The target was the protein-export chaperone SecB from Micavibrio aeruginosavorus: MTDASTQSAPLDVRPMPLTIHAQYVKDVSFENPNAPHSLRPSADKPEIKVNVNMELNGLPENPGSPQMYEVSLRLRCASKRGDTTLFVAEIEYAAAVSAGEGVAQETMHPLMLIEVPRLIFPFARQILGDLTQQAGYPPLLIGPIDFQQLYIQRFAPDLQQKADEMARA

The starting design was a 64-residue minibinder: SKLIKKVEKLSKKLKKLVIKKGRKKLKKAKNPEDKKEIIMETLRIIIEIMMTTSYIVFFIKQLQ

The predicted pose of the binder on its target:
Amino acid sequence: MTDASTQSAPLDVRPMPLTIHAQYVKDVSFENPNAPHSLRPSADKPEIKVNVNMELNGLPENPGSPQMYEVSLRLRCASKRGDTTLFVAEIEYAAAVSAGEGVAQETMHPLMLIEVPRLIFPFARQILGDLTQQAGYPPLLIGPIDFQQLYIQRFAPDLQQKADEMARA
Amino acid sequence: SKLIKKVEKLSKKLKKLVIKKGRKKLKKAKNPEDKKEIIMETLRIIIEIMMTTSYIVFFIKQLQ
Repeated sequence: MTDASTQSAPLDVRPMPLTIHAQYVKDVSFENPNAPHSLRPSADKPEIKVNVNMELNGLPENPGSPQMYEVSLRLRCASKRGDTTLFVAEIEYAAAVSAGEGVAQETMHPLMLIEVPRLIFPFARQILGDLTQQAGYPPLLIGPIDFQQLYIQRFAPDLQQKADEMARA
Repeated sequence: SKLIKKVEKLSKKLKKLVIKKGRKKLKKAKNPEDKKEIIMETLRIIIEIMMTTSYIVFFIKQLQ
């Protein structure tokens, strides 16, 4: 059954089973301990180390509203050339989210800790790029992150129990 | 709704088949690195089934 309003719209965007109510920076830190020496051009490419952490916290209930959660993404980047540190940057970037109607309870945890980080990571990545550019370096561009792999490694004990059951059979 | 129940039943059946296939691959694996990779890929598929099922159920409810 075709809705006439859908036919006239320039964009037909389907709702997701996830609502982002707010996005925000929770914390930022940056260290440039060997400037200006570390800013000099060098034939040696710097080594970049990226650490990623995700957290899920329930937010206080509001009557008549869906349960909300805070998903926090922490990125820590350290750049070194040999023994010389170029910079250390860290951001904690977060979103306040709720699940759409009909999302199964067993799917809430992976939905929050896989999909939400995928959605907010580009914003955190851009802030780190801006920080490194202002610090006198070429803007840092972190590559794609496999949040599903991170989730499996860190947050899926029930799924790892199933894997153990597979190994015994 | 009947349709939602059918989708959830199919999802459960599909997860069981993925686990069964992973078990067969694990029996043939010879070293720990290969076993770790098989487990990781099996879990990736299971998570994708769970999330896709949630999308499908959500959209079915939007049709009501």

The site combined target helices, spanning Glu106 to Glu115 and Gln148 to Arg168, with loops around Pro17, Gly102 and Asp146. The binder's second helix supplied most of the starting contacts, while its first reached the target's Glu106 and Met166. All structures and outcomes described here were computed, and no affinity was measured.

The first design carried leucine in place of Ile39, and its predicted interface was about as good as that of the starting design, which remained the running best. Leucine reached the target's Gln160, where isoleucine had no steady partner, but the binder's Ser54 lost its hold on the target's Thr107.

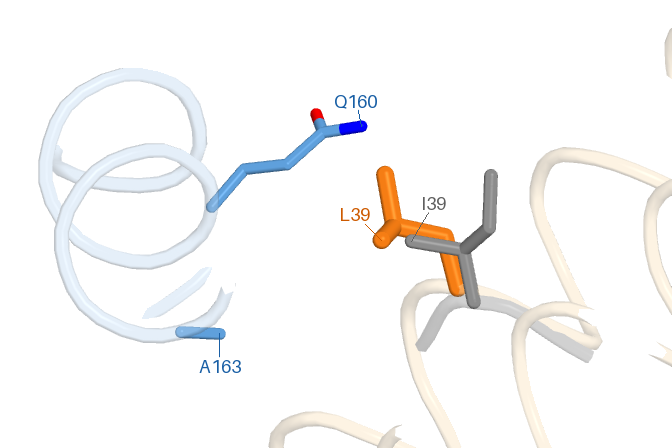
Leucine in place of Ile39 beside the target's Gln160 and Ala163, with the old side chain gray, the new one orange and target residues blue. Throughout, dashed lines are the polar contacts of just the one model drawn; the description keeps to bonds found in a majority of the models.

With glutamate in place of Met50, the target was predicted to be engaged less well. Methionine had rested against the target's Glu106. The variant could not be placed reliably, but repulsion between neighboring carboxylates was a plausible cause.

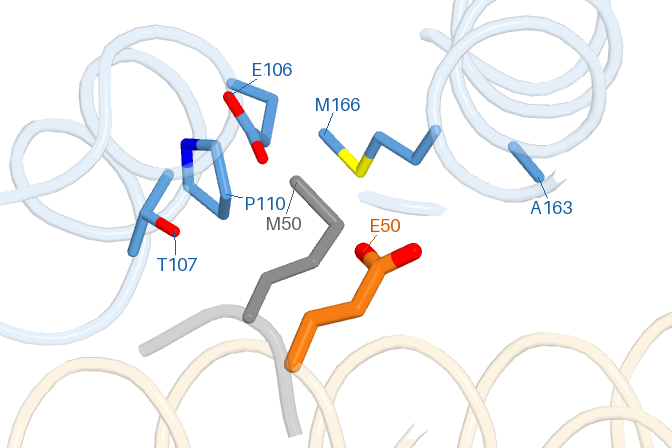
Glutamate in place of Met50, with the target's Glu106, Thr107 and Pro110.

Leucine in place of Phe58 left the modelled grip about as tight as before. The smaller side chain kept the target's Pro15 and Pro17 while giving up Met16 and Gly100, suggesting that an aromatic ring was dispensable here.

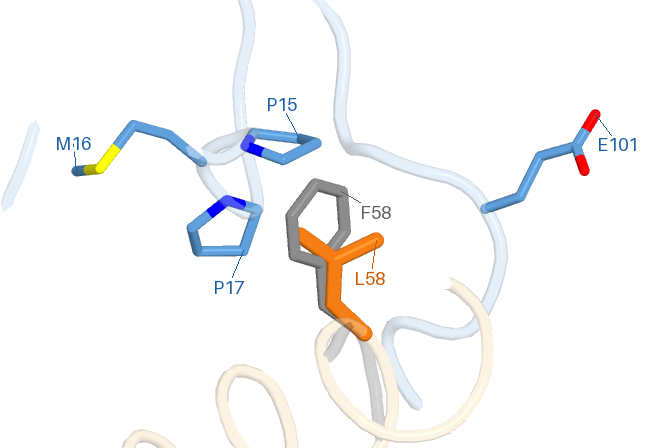
Leucine in place of Phe58 near the target's Pro15, Met16 and Pro17, with the old binder laid onto the new pose.

Predicted binding with valine in place of Lys61 was also about the same. Contact shifted from the target's Gly102 to Glu101, and the binder's Val57 took over Gly102. The lysine's charge apparently mattered little.

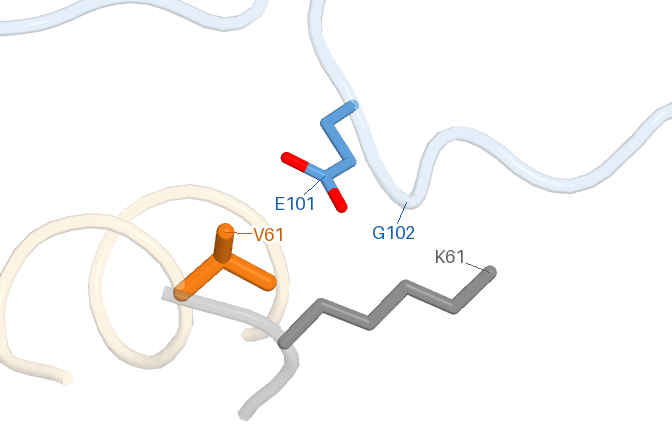
Valine in place of Lys61, with the target's Glu101 and Gly102.

Alanine in place of Met51 impaired predicted binding. Methionine had lain against the target's Leu111 and Glu115. No trustworthy pose emerged for the variant, but a methyl group probably left that partly hydrophobic space unfilled.

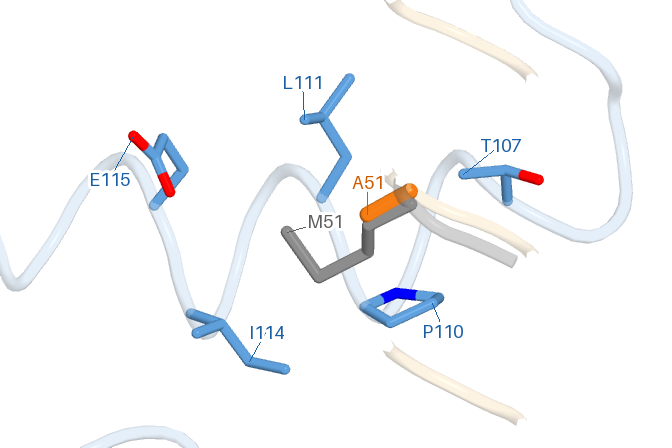
Alanine in place of Met51, with the target's Leu111, Ile114 and Glu115.

With tyrosine in place of Arg23 and glutamine in place of Lys61, the interface was expected to bind no differently. Tyrosine hydrogen-bonded to the target's Asp164, where arginine had no steady contact, but glutamine only grazed the target's loop and the binder's Ser54 lost its hydrogen bond. None of the replacements so far was kept.

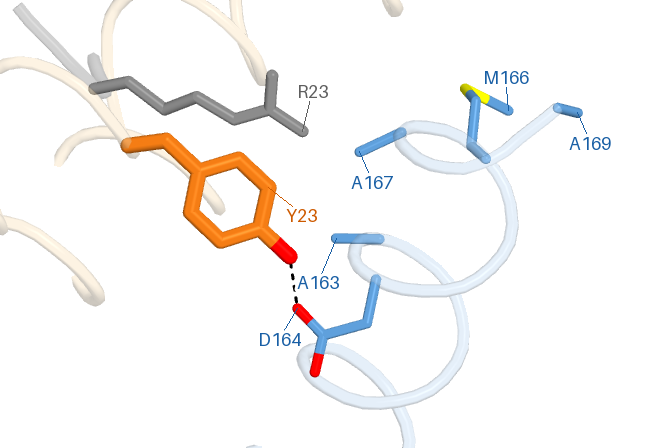
Tyrosine in place of Arg23, with the target's Asp164 and Ala167.

The computed interface for alanine in place of Ile19 was better, and this design became the running best. Isoleucine had touched only the target's Met166, whereas alanine met Ala163, Met166 and Ala167. The binder's Lys20 and Arg23 also reached Ala167, and its Lys16 hydrogen-bonded to the backbone of Ala169. Removing bulk probably let the two helices settle closer together.

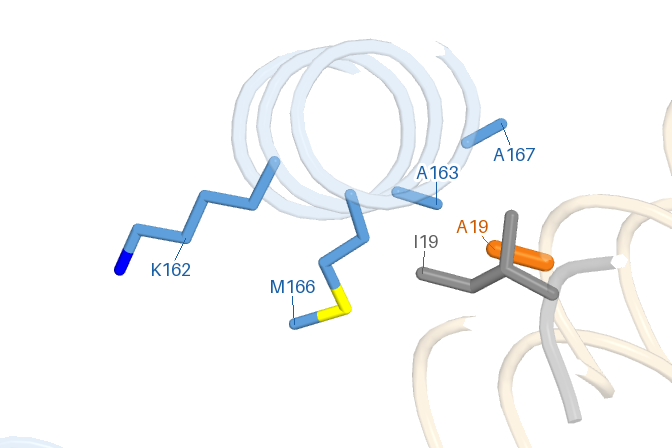
Alanine in place of Ile19, with the target's Ala163, Met166 and Ala167.

With arginine in place of Tyr55, the target was predicted to be engaged better than by the running best, and the replacement was kept. Tyrosine had leaned on the target's Pro17. Arginine instead formed a salt bridge with Glu115, apparently exploiting an acid at the edge of the hydrophobic patch, while the binder's Met51 gained the target's Pro110.

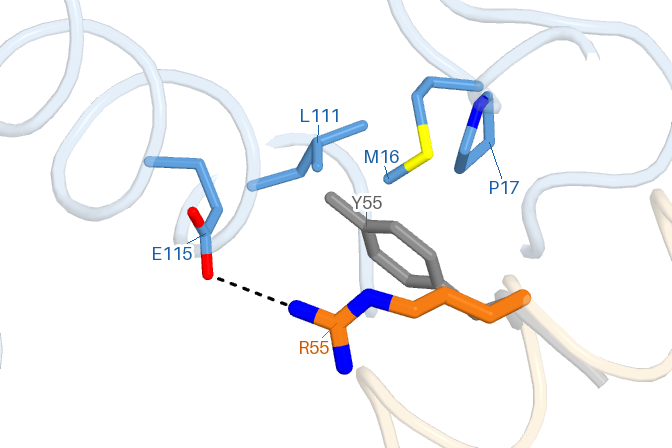
Arginine in place of Tyr55, with the target's Pro17 and Glu115.

The next design combined proline in place of Ala19, tyrosine in place of Phe59 and histidine in place of Gln62, and its modelled grip was far looser. Proline lost the target's Met166, tyrosine, like phenylalanine, only brushed the target, and histidine gained Pro15. Proline lacks the amide hydrogen needed within a helix and was the likeliest cause, though it was not tested alone.

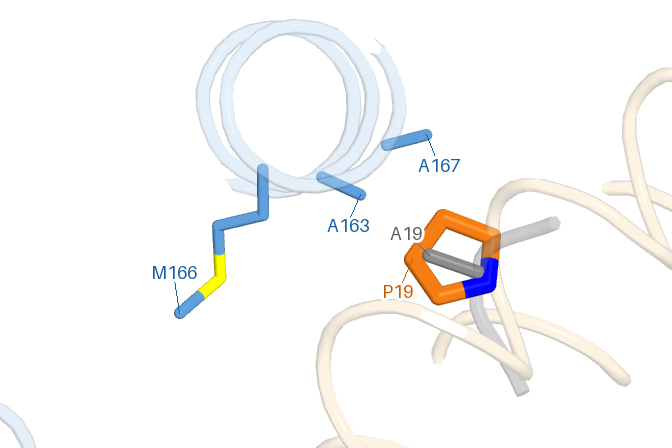
Proline in place of Ala19, with the target's Ala163, Met166 and Ala167.

Predicted binding with arginine in place of both Met40 and Met50, plus leucine in place of Phe59, was far weaker. Met40 had covered the target's Gln149 and Ile152, and Met50 its Glu106 and Thr107, while Phe59 contributed little contact. The new pose was uncertain, but putting charges at two packing positions may have been costly.

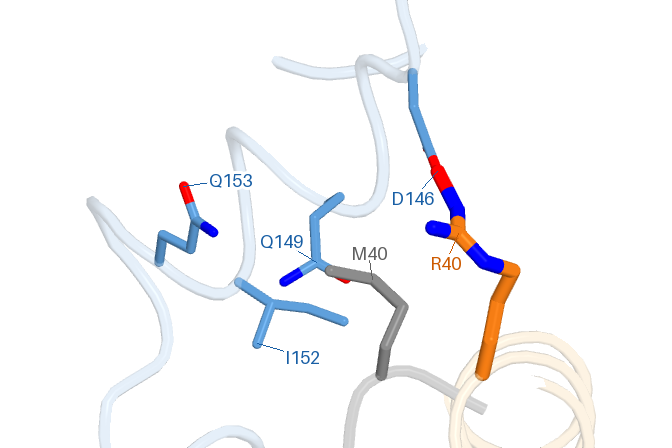
Arginine in place of Met40, with the target's Gln149 and Ile152.

Arginine in place of Lys15, together with leucine in place of Lys61, improved predicted binding and gave a new running best. Arginine retained the salt bridge to the target's Glu106 and the contact with Met166, and leucine retained Glu101. These unchanged partners did not explain the gain, and neither replacement could be credited alone.

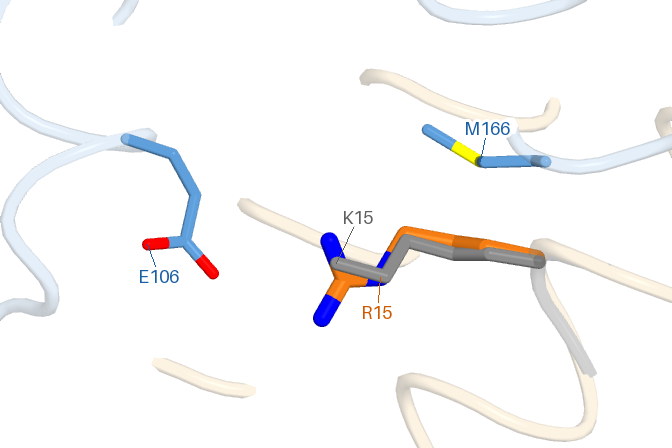
Arginine in place of Lys15, with the target's Glu106 and Met166.

With tyrosine in place of Arg15, the interface was expected to bind worse. The ring still touched the target's Met166, but the salt bridge to Glu106 disappeared, as did the hydrogen bond from the binder's Lys16. Packing apparently could not substitute for positive charge.

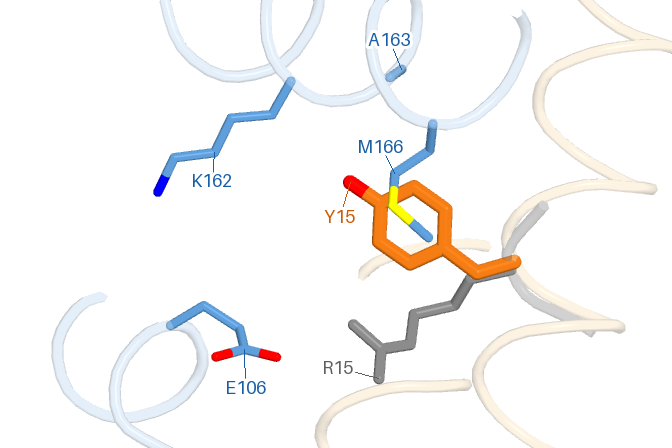
Tyrosine in place of Arg15, with the target's Glu106 and Met166.

The computed interface for glutamate in place of Arg15, arginine in place of Lys16 and serine in place of Arg44 was worse than that of the running best. Salt bridges to the target's Glu106 and Asp146 were lost, along with the hydrogen bond to Ala169, and serine kept only a backbone hydrogen bond to Gln148. Any of these losses could have contributed.

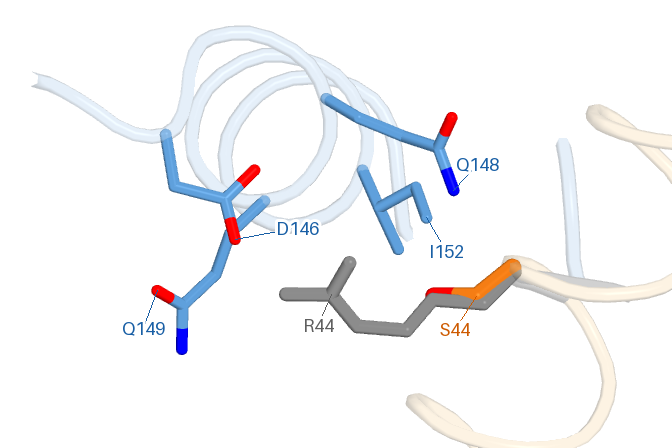
Serine in place of Arg44, with the target's Asp146 and Gln148.

With tryptophan in place of Arg55, the target was predicted to be engaged less well, although the ring spread across its Pro15, Met16 and Pro17. Arginine's only steady contact in this comparison was Met16, so the contacts did not explain the decline. Still, arginine had now outperformed two aromatic residues, consistent with a preference for positive charge near the target's Glu115.

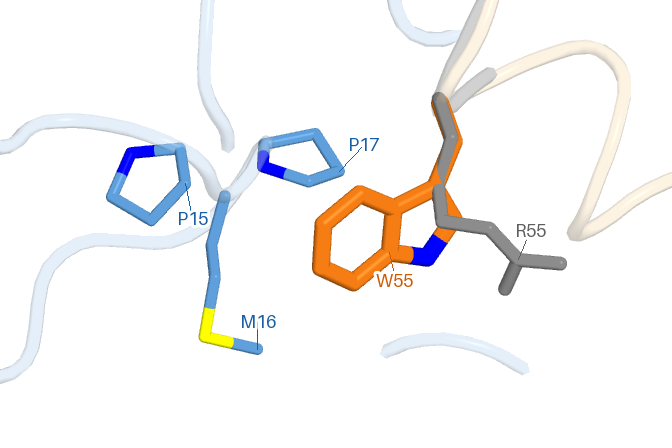
Tryptophan in place of Arg55, with the target's Pro15, Met16 and Pro17.

Aspartate in place of Glu48, threonine in place of Ser54 and histidine in place of Phe58 tightened the modelled grip, and all three entered the running best. Glutamate and serine had only skimmed the target, whereas aspartate hydrogen-bonded to its Gln148 and threonine, with an extra methyl group, nestled against Met16 and Pro17. Histidine kept Pro17 and hydrogen-bonded to the backbone of Arg14. The binder's Arg23 also paired with the target's Asp164. The individual contributions could not be separated.

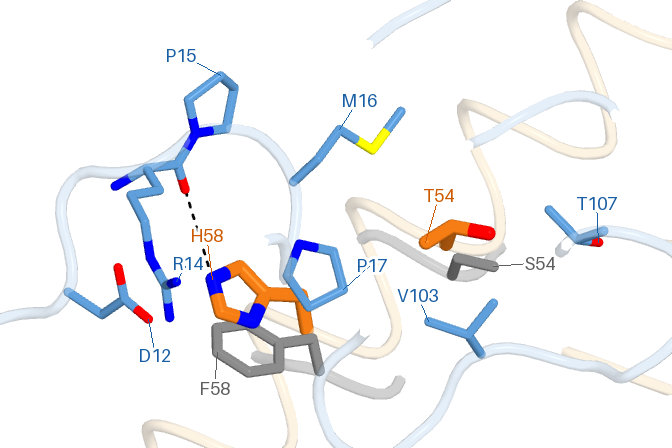
Histidine in place of Phe58 and threonine in place of Ser54, with the target's Arg14, Met16 and Pro17.

Predicted binding with glutamine in place of Val57 was weaker. Valine had sat against the target's Gly102, but glutamine found no lasting partner, and the binder's Leu61 lost the target's Glu101. A compact nonpolar side chain seemed to fit this loop better.

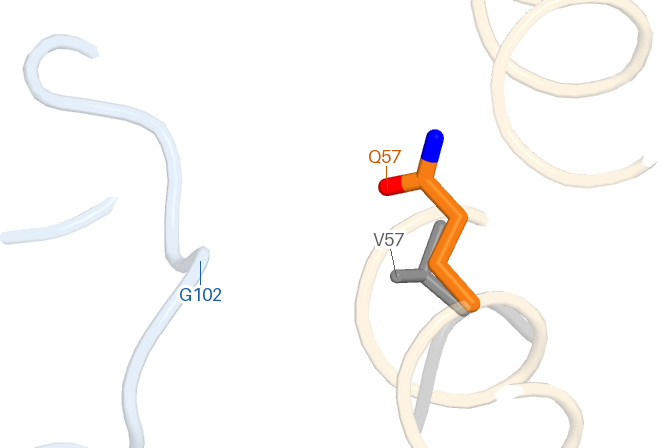
Glutamine in place of Val57, with the target's Gly102.

Tyrosine in place of Lys16, histidine in place of Lys20 and serine in place of Met40 together impaired predicted binding. Tyrosine met the target's Met166 and Ala167 but lost the hydrogen bond to Ala169, and histidine loosened the contact with Ala167. Serine traded packing against Ile152 and Gln153 for a hydrogen bond to Gln149. The new contacts apparently did not repay these losses.

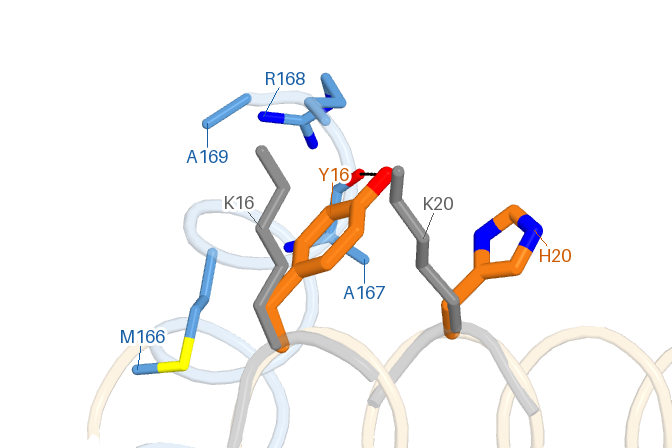
Tyrosine in place of Lys16 and histidine in place of Lys20, with the target's Met166, Ala167 and Ala169.

With arginine in place of Ile46 and serine in place of Thr54, the interface was expected to bind far worse. Arginine exchanged the target's Met166 for Ala163, bringing charge to a nonpolar surface, and serine gave up firm contact with Met16 and Pro17. Serine had been tolerated in earlier designs, which cast suspicion on arginine without isolating it.

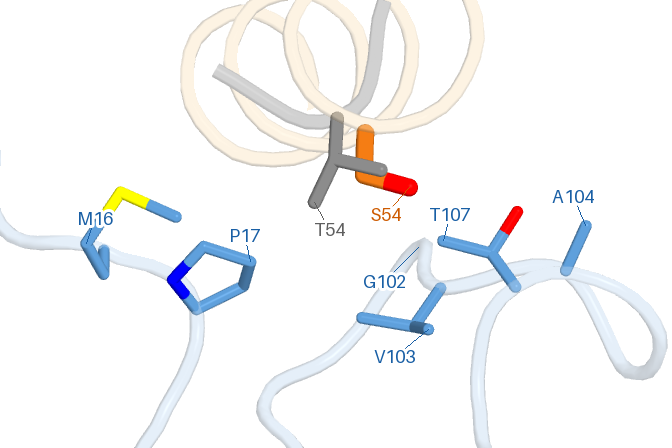
Serine in place of Thr54, with the target's Met16, Pro17 and Thr107.

The best design overall carried Arg15, Ala19, Asp48, Thr54, Arg55, His58 and Leu61. Its interface was confidently modelled, and it was predicted to bind far better than the starting design: SKLIKKVEKLSKKLRKLVAKKGRKKLKKAKNPEDKKEIIMETLRIIIDIMMTTTRIVHFILQLQ

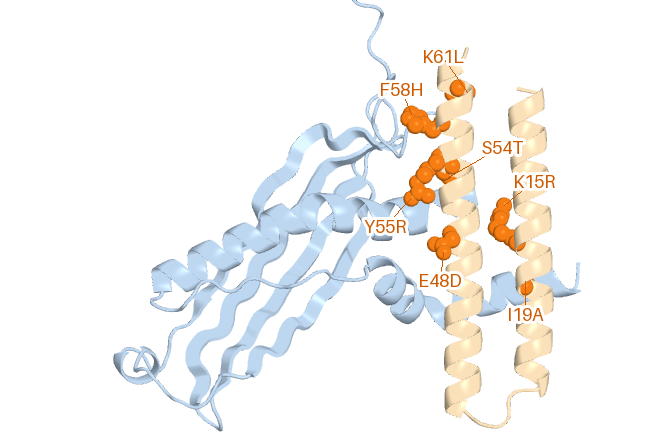
The final complex, with the target pale blue, the binder pale orange and side chains differing from the start as orange spheres.

Overall, the predictions favored a hydrophobic face on the binder's second helix. Met40, Leu43 and Ile47 surrounded the target's Ile152, Ile46 met its Met166, and Met50 and Met51 covered its helix from Glu106 to Leu111. Around this core, they favored arginines at binder positions 15, 44 and 55, facing the target's Glu106, Asp146 and Glu115, although position 44 was never varied alone. Small side chains suited close approaches, with alanine at 19 against the target's last helix and valine at 57 against its Gly102. Asp48, Thr54 and His58 were favored as a group, while position 61 tolerated varied chemistry. The predictions argued against charge at 50, truncation at 51, aromatic rings at 15 or 55 and, less certainly, proline at 19 or arginine at 40 or 46.